Substitutions in a nanobody against ribosomal protein L38e

The target was 50S ribosomal protein L38e from the TACK group: MKFLRKGLCGSCRFPDRDQKSNKFRFVLTVRKGWNAVPREIFDPDEFVAISERAHYCVIKRLRDVVKLKLRTSRVLYTLKVEPAKAEEIIKRLRCEVREV

The starting nanobody, numbered sequentially along its chain, was: EVQLVESGGGLVQAGDSLRLSCTASGNLASIAAMAWFRQAPGKEREFVSVIRRSDGITDYADSVRGRFSISADSAKNTVYLQMNSLKPEDTAVYYCAVAEYISEDYWRQADEYDHWGQGTQVTVSS

The predicted pose of the binder on its target:
């Protein structure tokens, strides 16, 4: 129960009840990010580093490109790579992976 | 890709109703959810409402709950926003948005949405 991925443990001391309270506070403190488009990352090593604090990564496989999206609480990070490179990166990710 | 066209905006008086439409075209199979956001002059874009395609579950911003209603006509690939009891505070450009992957935890955040319409102006006078 206490090891929920949602914003709890990198920095947290907040169980589910406190998570609601933190969610409201978090929304107030993330005033700049709510309008933003996803932030595109071009360096795979940076993307993998960000994955340590992401809740999950969404994988969308297109014909000639794979789009990877890391969902953190505040910002959605994206990376577009060719399929062979994508498979290398996916093996290195430090978060749950979800496919669409 | 997915293209979105909003319509139905206009000038109305406080207390009036208005219905917005958003029609999707292109890669419709990729759509997991459709949403409305709005942006008033000088303000940040804010969440209004969302409908999830898979089960029809909806959510609303507190400021519009009980007055606005989102619905979908899947045969026409169209989502509607019925806006009742309009207030001057509802004056904004209304944007339709589509997400290809959706999680309830984040569906109020604009960065969840992959495709956006050009917007339609709604003006509510006193």
């Amino acid at each position: 129960m206490k090891f929920l991925r949602k914003g709890l443990c990198g920095s947290c001391r907040f169980p589910d009840r406190d998570q609601k309270s933190n969610k409201f506070r978090f929304v107030l403190t993330v005033r700049k990010g709510w309008n933003a488009v996803p932030r595109e990352i071009f360096d795979p090593d940076e993307f993998v580093a960000i994955s340590e604090r992401a809740h999950y990564c969404v994988i969308k496989r297109l014909r000639d490109v794979v789009k990877l999206k890391l969902r953190t609480s505040r910002v959605l990070y994206t990376l577009k790579v060719e399929p062979a490179k994508a498979e290398e990166i996916i093996k290195r990710l430090r978060c749950e992976v979800r496919e669409v | 890709e997915v293209q979105l066209v909003e319509s139905g905006g206009g000038l109305v008086q406080a207390g009036d109703s208005l219905r917005l439409s958003c029609t999707a075209s292109g890669n419709l199979a990729s759509i997991a959810a459709m949403a409305w956001f709005r942006q008033a002059p000088g303000k940040e874009r804010e969440f209004v409402s969302v409908i999830r395609r898979s089960d029809g579950i909806t959510d609303y911003a507190d400021s519009v709950r009980g007055r606005f209603s989102i619905s979908a006509d899947s045969a026409k690939n169209t989502v509607y926003l019925q806006m009742n009891s309009l207030k001057p505070e509802d004056t904004a450009v209304y944007y339709c948005a589509v997400a290809e992957y959706i999680s309830e935890d984040y569906w109020r955040q604009a960065d969840e949405y992959d495709h956006w319409g050009q917007g339609t102006q709604v003006t509510v006078s006193s």

All structures and binding effects here were computed rather than measured, and they may be mistaken.

The first trial combined Y106G and Q109P in the binder's CDR3 loop, and the predicted effect was strongly negative. Tyr106 had hydrogen-bonded to the target's His55 and rested against its Tyr56 and Arg71, while Gln109 had hydrogen-bonded to target Arg71 and the Ser73 backbone. The variant could not be placed reliably on the target. Glycine removes the ring and proline restricts the backbone, so either could have been responsible. The starting design remained the current lead.

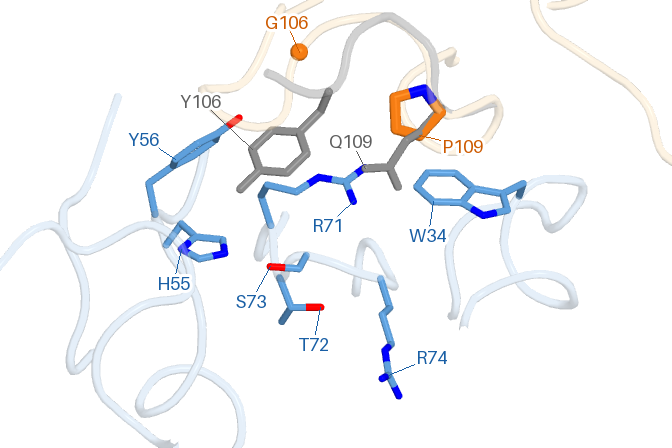
Y106G and Q109P overlaid on the earlier pose near target His55, Tyr56, Arg71 and Ser73, with old side chains gray, new ones orange and target residues blue. The close-ups each come from a single predicted structure, whose polar contacts are dashed; the discussion ignores those that don't recur across predictions.

Next came Y101S, also in CDR3, which by the model made the nanobody far less likely to bind. Tyr101 had lain against the target's Tyr56, Val58, Arg98 and Val100, with a hydrogen bond to Arg98. Serine keeps a hydroxyl but is probably much too small to cover that patch, and no dependable complex emerged.

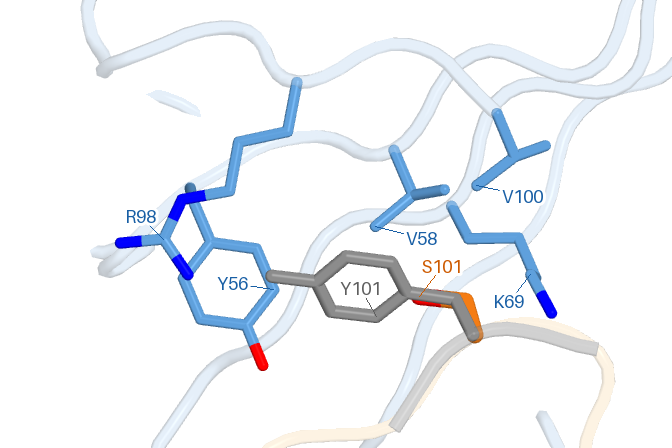
Y101S overlaid on the earlier pose, with target Tyr56, Val58, Arg98 and Val100.

D114Y, near the end of CDR3, was predicted to be very harmful. Asp114 had formed a salt bridge with Lys69 on a target strand. Tyrosine gives up the negative charge and adds bulk, which may explain why the variant had no clear position on the target.

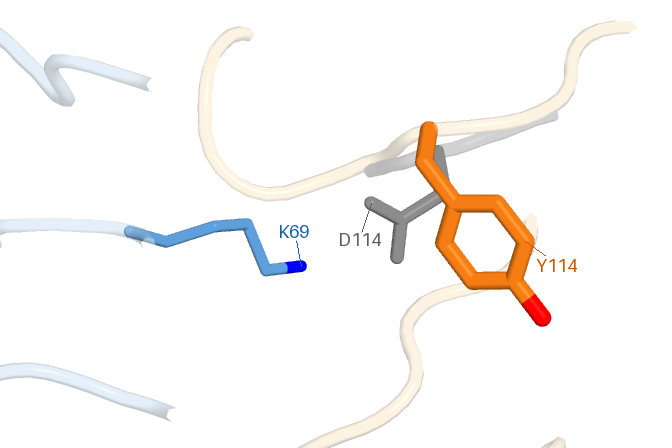
D114Y overlaid on the earlier pose beside target Lys69.

At the same position, D114T was expected to reduce affinity sharply. Threonine is close to aspartate in size, yet the docking was again uncertain. This pointed to the lost salt bridge with target Lys69, more than to bulk, as the shared problem.

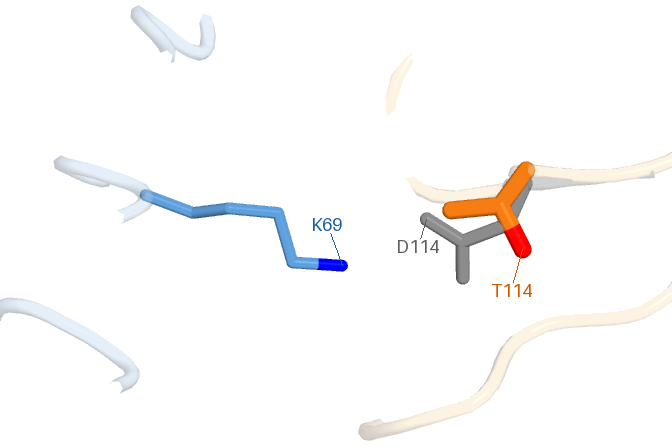
D114T overlaid on the earlier pose beside target Lys69.

The CDR3 substitution E100F had a large negative predicted effect. Glu100 had both leaned on the target's Lys60 and paired with its charge, whereas phenylalanine kept only the packing. The binder shifted, bringing its Ser103 against target Tyr56 and breaking the hydrogen bond from its Gln109 to the target's Ser73 backbone. Contact with the lysine was apparently a poor substitute for a salt bridge.

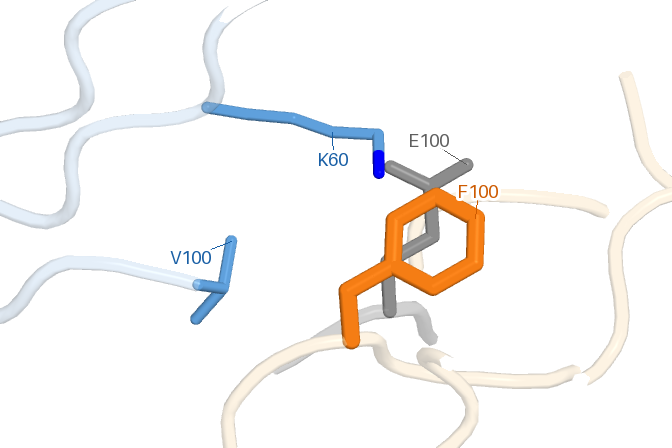
E100F with target Lys60 and Val100.

Pairing Q109P with D111E left the nanobody much less likely to bind, according to the model. Asp111 in CDR3 had nestled against the target's Val37, Pro38 and Leu76, forming a salt bridge with Arg71 and a hydrogen bond to the Leu76 backbone. Glutamate keeps the charge but is one carbon longer, and proline cannot reproduce the side-chain hydrogen bonds of binder Gln109. With no trustworthy structure, the two effects could not be separated.

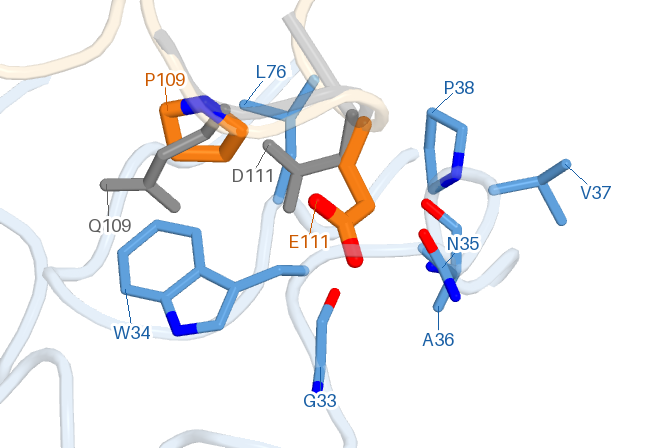
D111E and Q109P overlaid on the earlier pose, with target Trp34, Val37, Pro38 and Leu76.

S30T together with D111S was predicted to be severely harmful. The binder's Ser30, in CDR1, had made no consistent contact, whereas serine in place of Asp111 removed the charge that paired with target Arg71. The variant found no convincing placement. D111S seemed the likelier cause, although it was not tested alone.

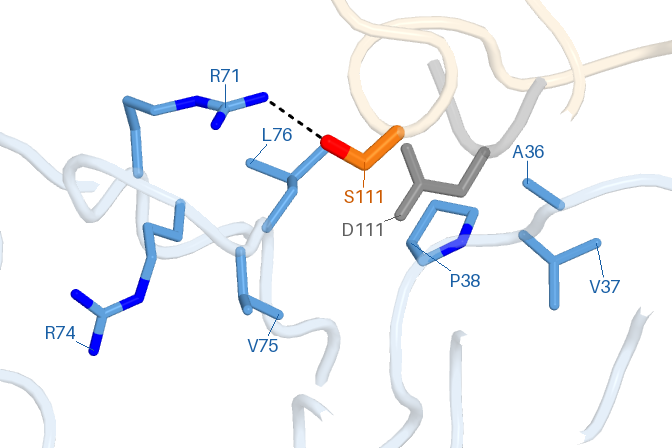
D111S with target Val37, Pro38, Arg71 and Leu76.

The next trial exchanged acids, E100D and D111E, and was expected to reduce affinity greatly. In a shifted pose, binder Asp100 still touched target Lys60 but formed its salt bridges with Lys67 and Lys69 instead. Binder Glu111 kept the bridge to target Arg71 and gained a backbone hydrogen bond with Ala36, but lost the Pro38 contact and the bond to the Leu76 backbone. The binder's Tyr106 and Gln109 also lost their hydrogen bonds to target His55 and Ser73, respectively. Since both charges were preserved, side-chain length appeared to matter at one or both positions.

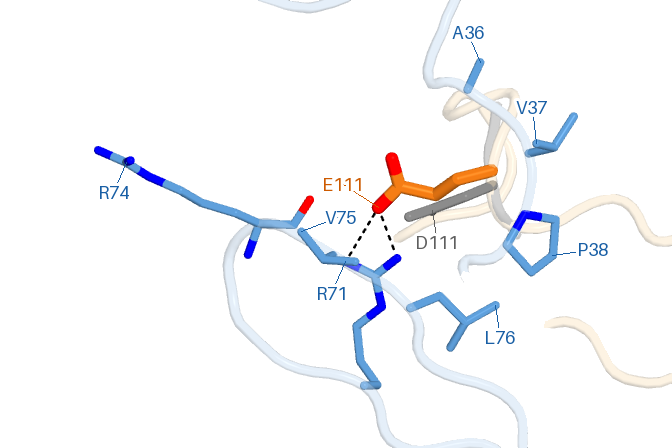
D111E with target Ala36, Val37, Pro38, Arg71 and Leu76.

S103A in CDR3 was predicted to be harmless, though it brought no gain. Ser103 had only grazed the target's Tyr56, and alanine did the same despite a shift in pose. The serine hydroxyl seemed to contribute little, and the starting design was still the current lead.

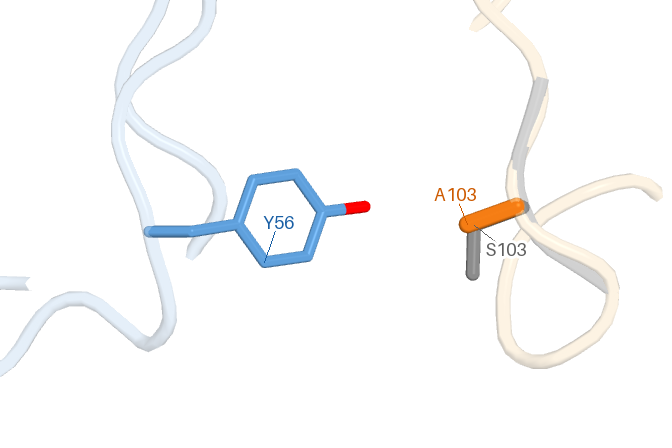
S103A beside target Tyr56, with the old binder overlaid on the new pose.

With Y106Q, the model judged binding far less likely. Glutamine can form hydrogen bonds, but it lacks the ring that had lain against target Tyr56 and Arg71 while Tyr106 bonded to His55. No reliable complex was obtained. This single substitution suggested that the tyrosine's shape and reach mattered in their own right.

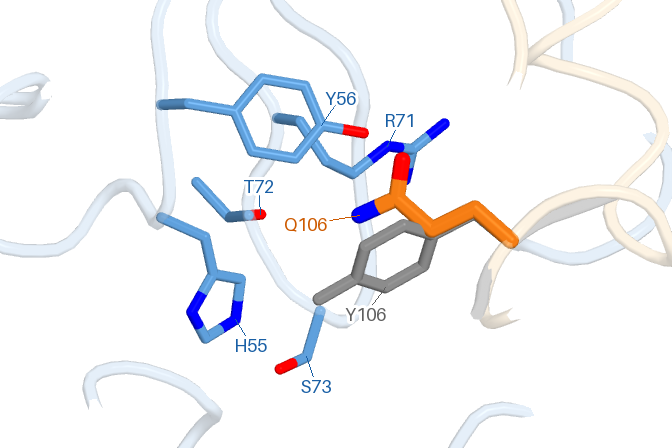
Y106Q overlaid on the earlier pose, with target His55, Tyr56 and Arg71.

For Y101H combined with D111E, the predicted effect was heavily negative. Histidine offers a smaller, more polar ring to the patch around target Tyr56 and Val58, and glutamate lengthens the acid facing target Arg71. The binding mode was left unresolved, and either change might have unsettled it.

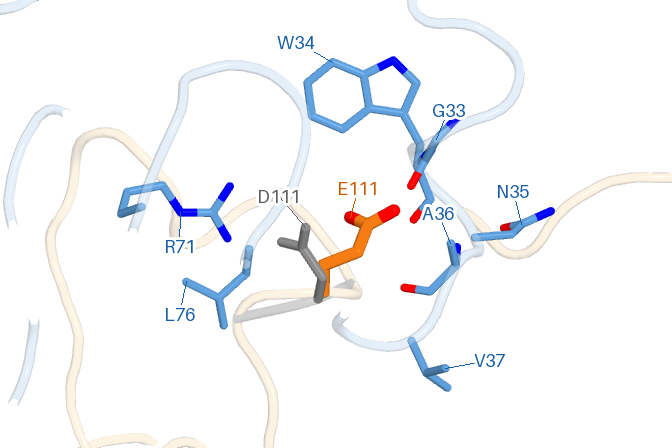
D111E overlaid on the earlier pose, with target Ala36, Val37, Arg71 and Leu76.

S103T and A110S, both in CDR3, were together expected to enhance affinity. Ala110 had only brushed the target's Trp34 and Ala36, whereas Ser110 settled against Ala36 and hydrogen-bonded to its backbone. Binder Thr103 remained peripheral, lightly touching target Tyr56 and now Arg98. The pose moved, and binder Gln109 lost its hydrogen bonds to target Arg71 and Ser73, which suggested that they were dispensable. A small polar residue suits an exposed loop backbone, so Ser110 offered a plausible explanation, but neither substitution was isolated. Both were carried forward in what became the current lead.

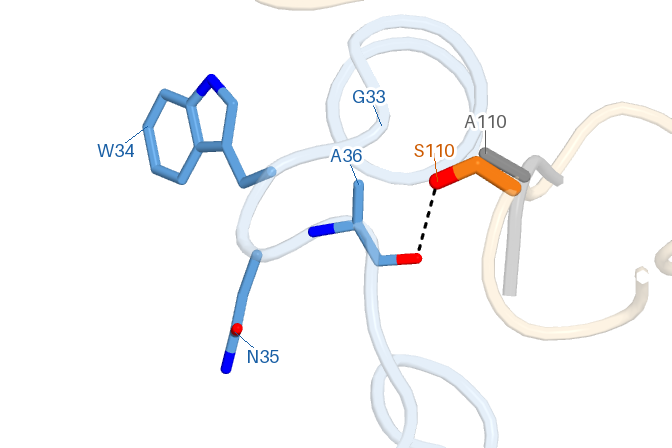
A110S with target Gly33, Trp34, Asn35 and Ala36.

On that background, D114N was predicted to be highly harmful. Asparagine nearly matches aspartate in shape but cannot form the salt bridge with target Lys69, and the variant could not be docked with any certainty. Alongside the tyrosine and threonine results, this argued that the charge itself was needed.

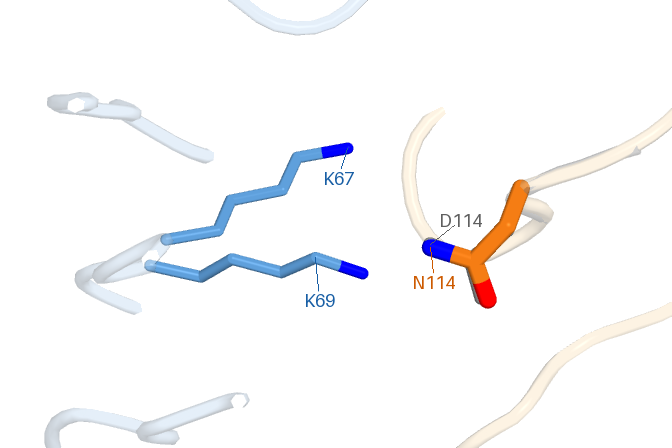
D114N overlaid on the earlier pose, with target Lys67 and Lys69.

D111E was then tried alone and was expected to reduce affinity steeply. In the current lead, Asp111 had kept its original contacts and added a backbone-to-backbone hydrogen bond with target Ala36. With glutamate, no well-defined complex remained. The site formed by target Val37, Pro38, Arg71 and Leu76 seemed to fit the shorter acid closely, which may also have hurt the earlier pairs containing D111E.

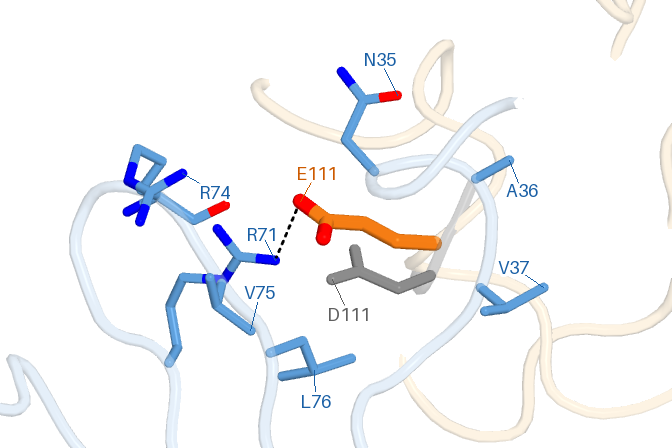
D111E with target Ala36, Val37, Arg71 and Leu76.

By the model, Y106K with D111E made binding much less likely. Lysine replaced a ring that had contacted the target's His55, Tyr56, Arg71 and Ser73, and would have brought a positive charge near that arginine. The placement was unreliable, and because D111E alone had been so damaging, the trial said little about the lysine.

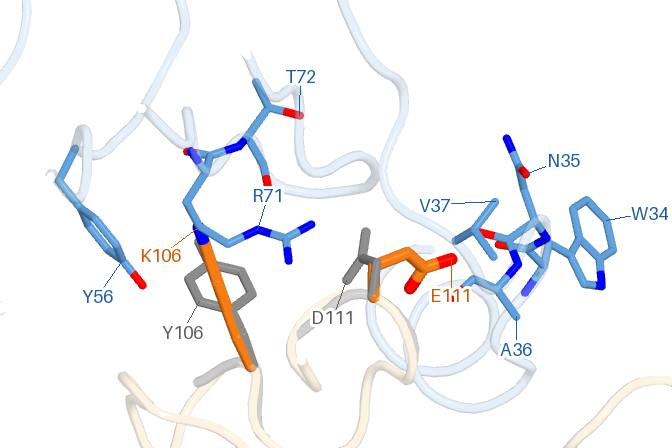
D111E and Y106K overlaid on the earlier pose, with target Ala36, Val37, Tyr56 and Arg71.

E100D with Y106R also had a strongly negative predicted effect. Shortening binder Glu100 may have disturbed its salt bridge with target Lys60, while arginine in place of Tyr106 may have been repelled by target Arg71. There was no credible structure against which to check either idea, and the current lead was unchanged.

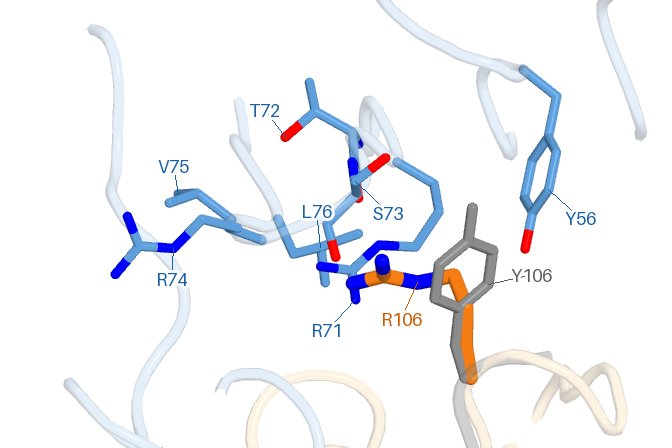
Y106R overlaid on the earlier pose, with target Tyr56, Arg71 and Ser73.

Q109K in CDR3 was predicted to be helpful. In the current lead, Gln109 had made only glancing contact with the target's Arg71, Ser73 and Arg74. As the pose shifted, Lys109 lay against target Trp34, Arg71 and Arg74 and hydrogen-bonded to the Arg74 backbone. Its positive charge sat close to that of Arg71, but the packing of its long chain and the new bond apparently outweighed any repulsion. The substitution was kept.

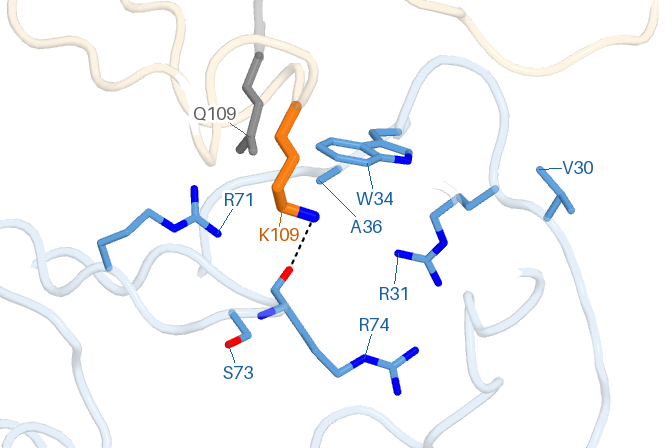
Q109K with target Trp34, Arg71, Ser73 and Arg74.

The best design overall carried S103T, Q109K and A110S. By the model it was more likely to bind than the starting nanobody, although its interface was predicted with only moderate confidence.

Its sequence was: EVQLVESGGGLVQAGDSLRLSCTASGNLASIAAMAWFRQAPGKEREFVSVIRRSDGITDYADSVRGRFSISADSAKNTVYLQMNSLKPEDTAVYYCAVAEYITEDYWRKSDEYDHWGQGTQVTVSS

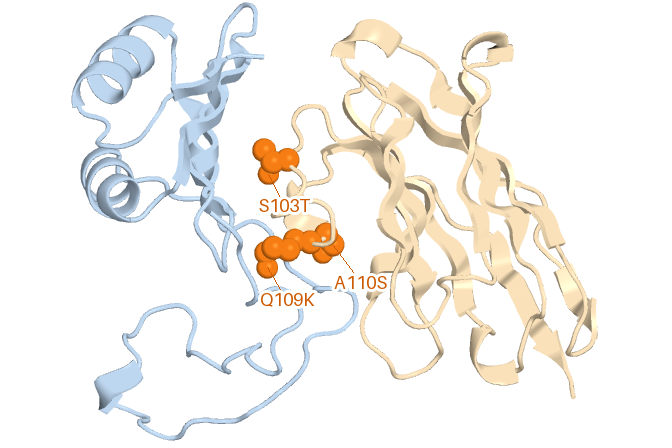
The whole final complex, with the target pale blue, the binder pale orange and the side chains changed by S103T, Q109K and A110S as orange spheres.

Taken together, the predictions favored a CDR3 that met this target's positive charges with well-placed acids. The binder's Glu100, Asp111 and Asp114 paired with target Lys60, Arg71 and Lys69, respectively, and its Glu112, which was never varied, also paired with Arg71. They favored tyrosines as well, with binder Tyr101 covering the patch around target Tyr56, Val58 and Arg98, and binder Tyr106 reaching target His55 and Arg71.

The room for improvement lay at positions that had made little contact in the lead of the time. The predictions preferred a long lysine at binder position 109, against target Trp34 and Arg74. They also preferred, as a pair, the small hydroxyl-bearing Thr103 and Ser110, which in the final complex hydrogen-bonded to target Tyr56 and to the backbone of the target's Trp34 to Ala36 loop, respectively. They argued against neutralizing the binder's tested acids, lengthening Asp111 or replacing either tyrosine. Proline at binder position 109 and aspartate at 100 also looked best avoided, though each was only seen alongside another substitution.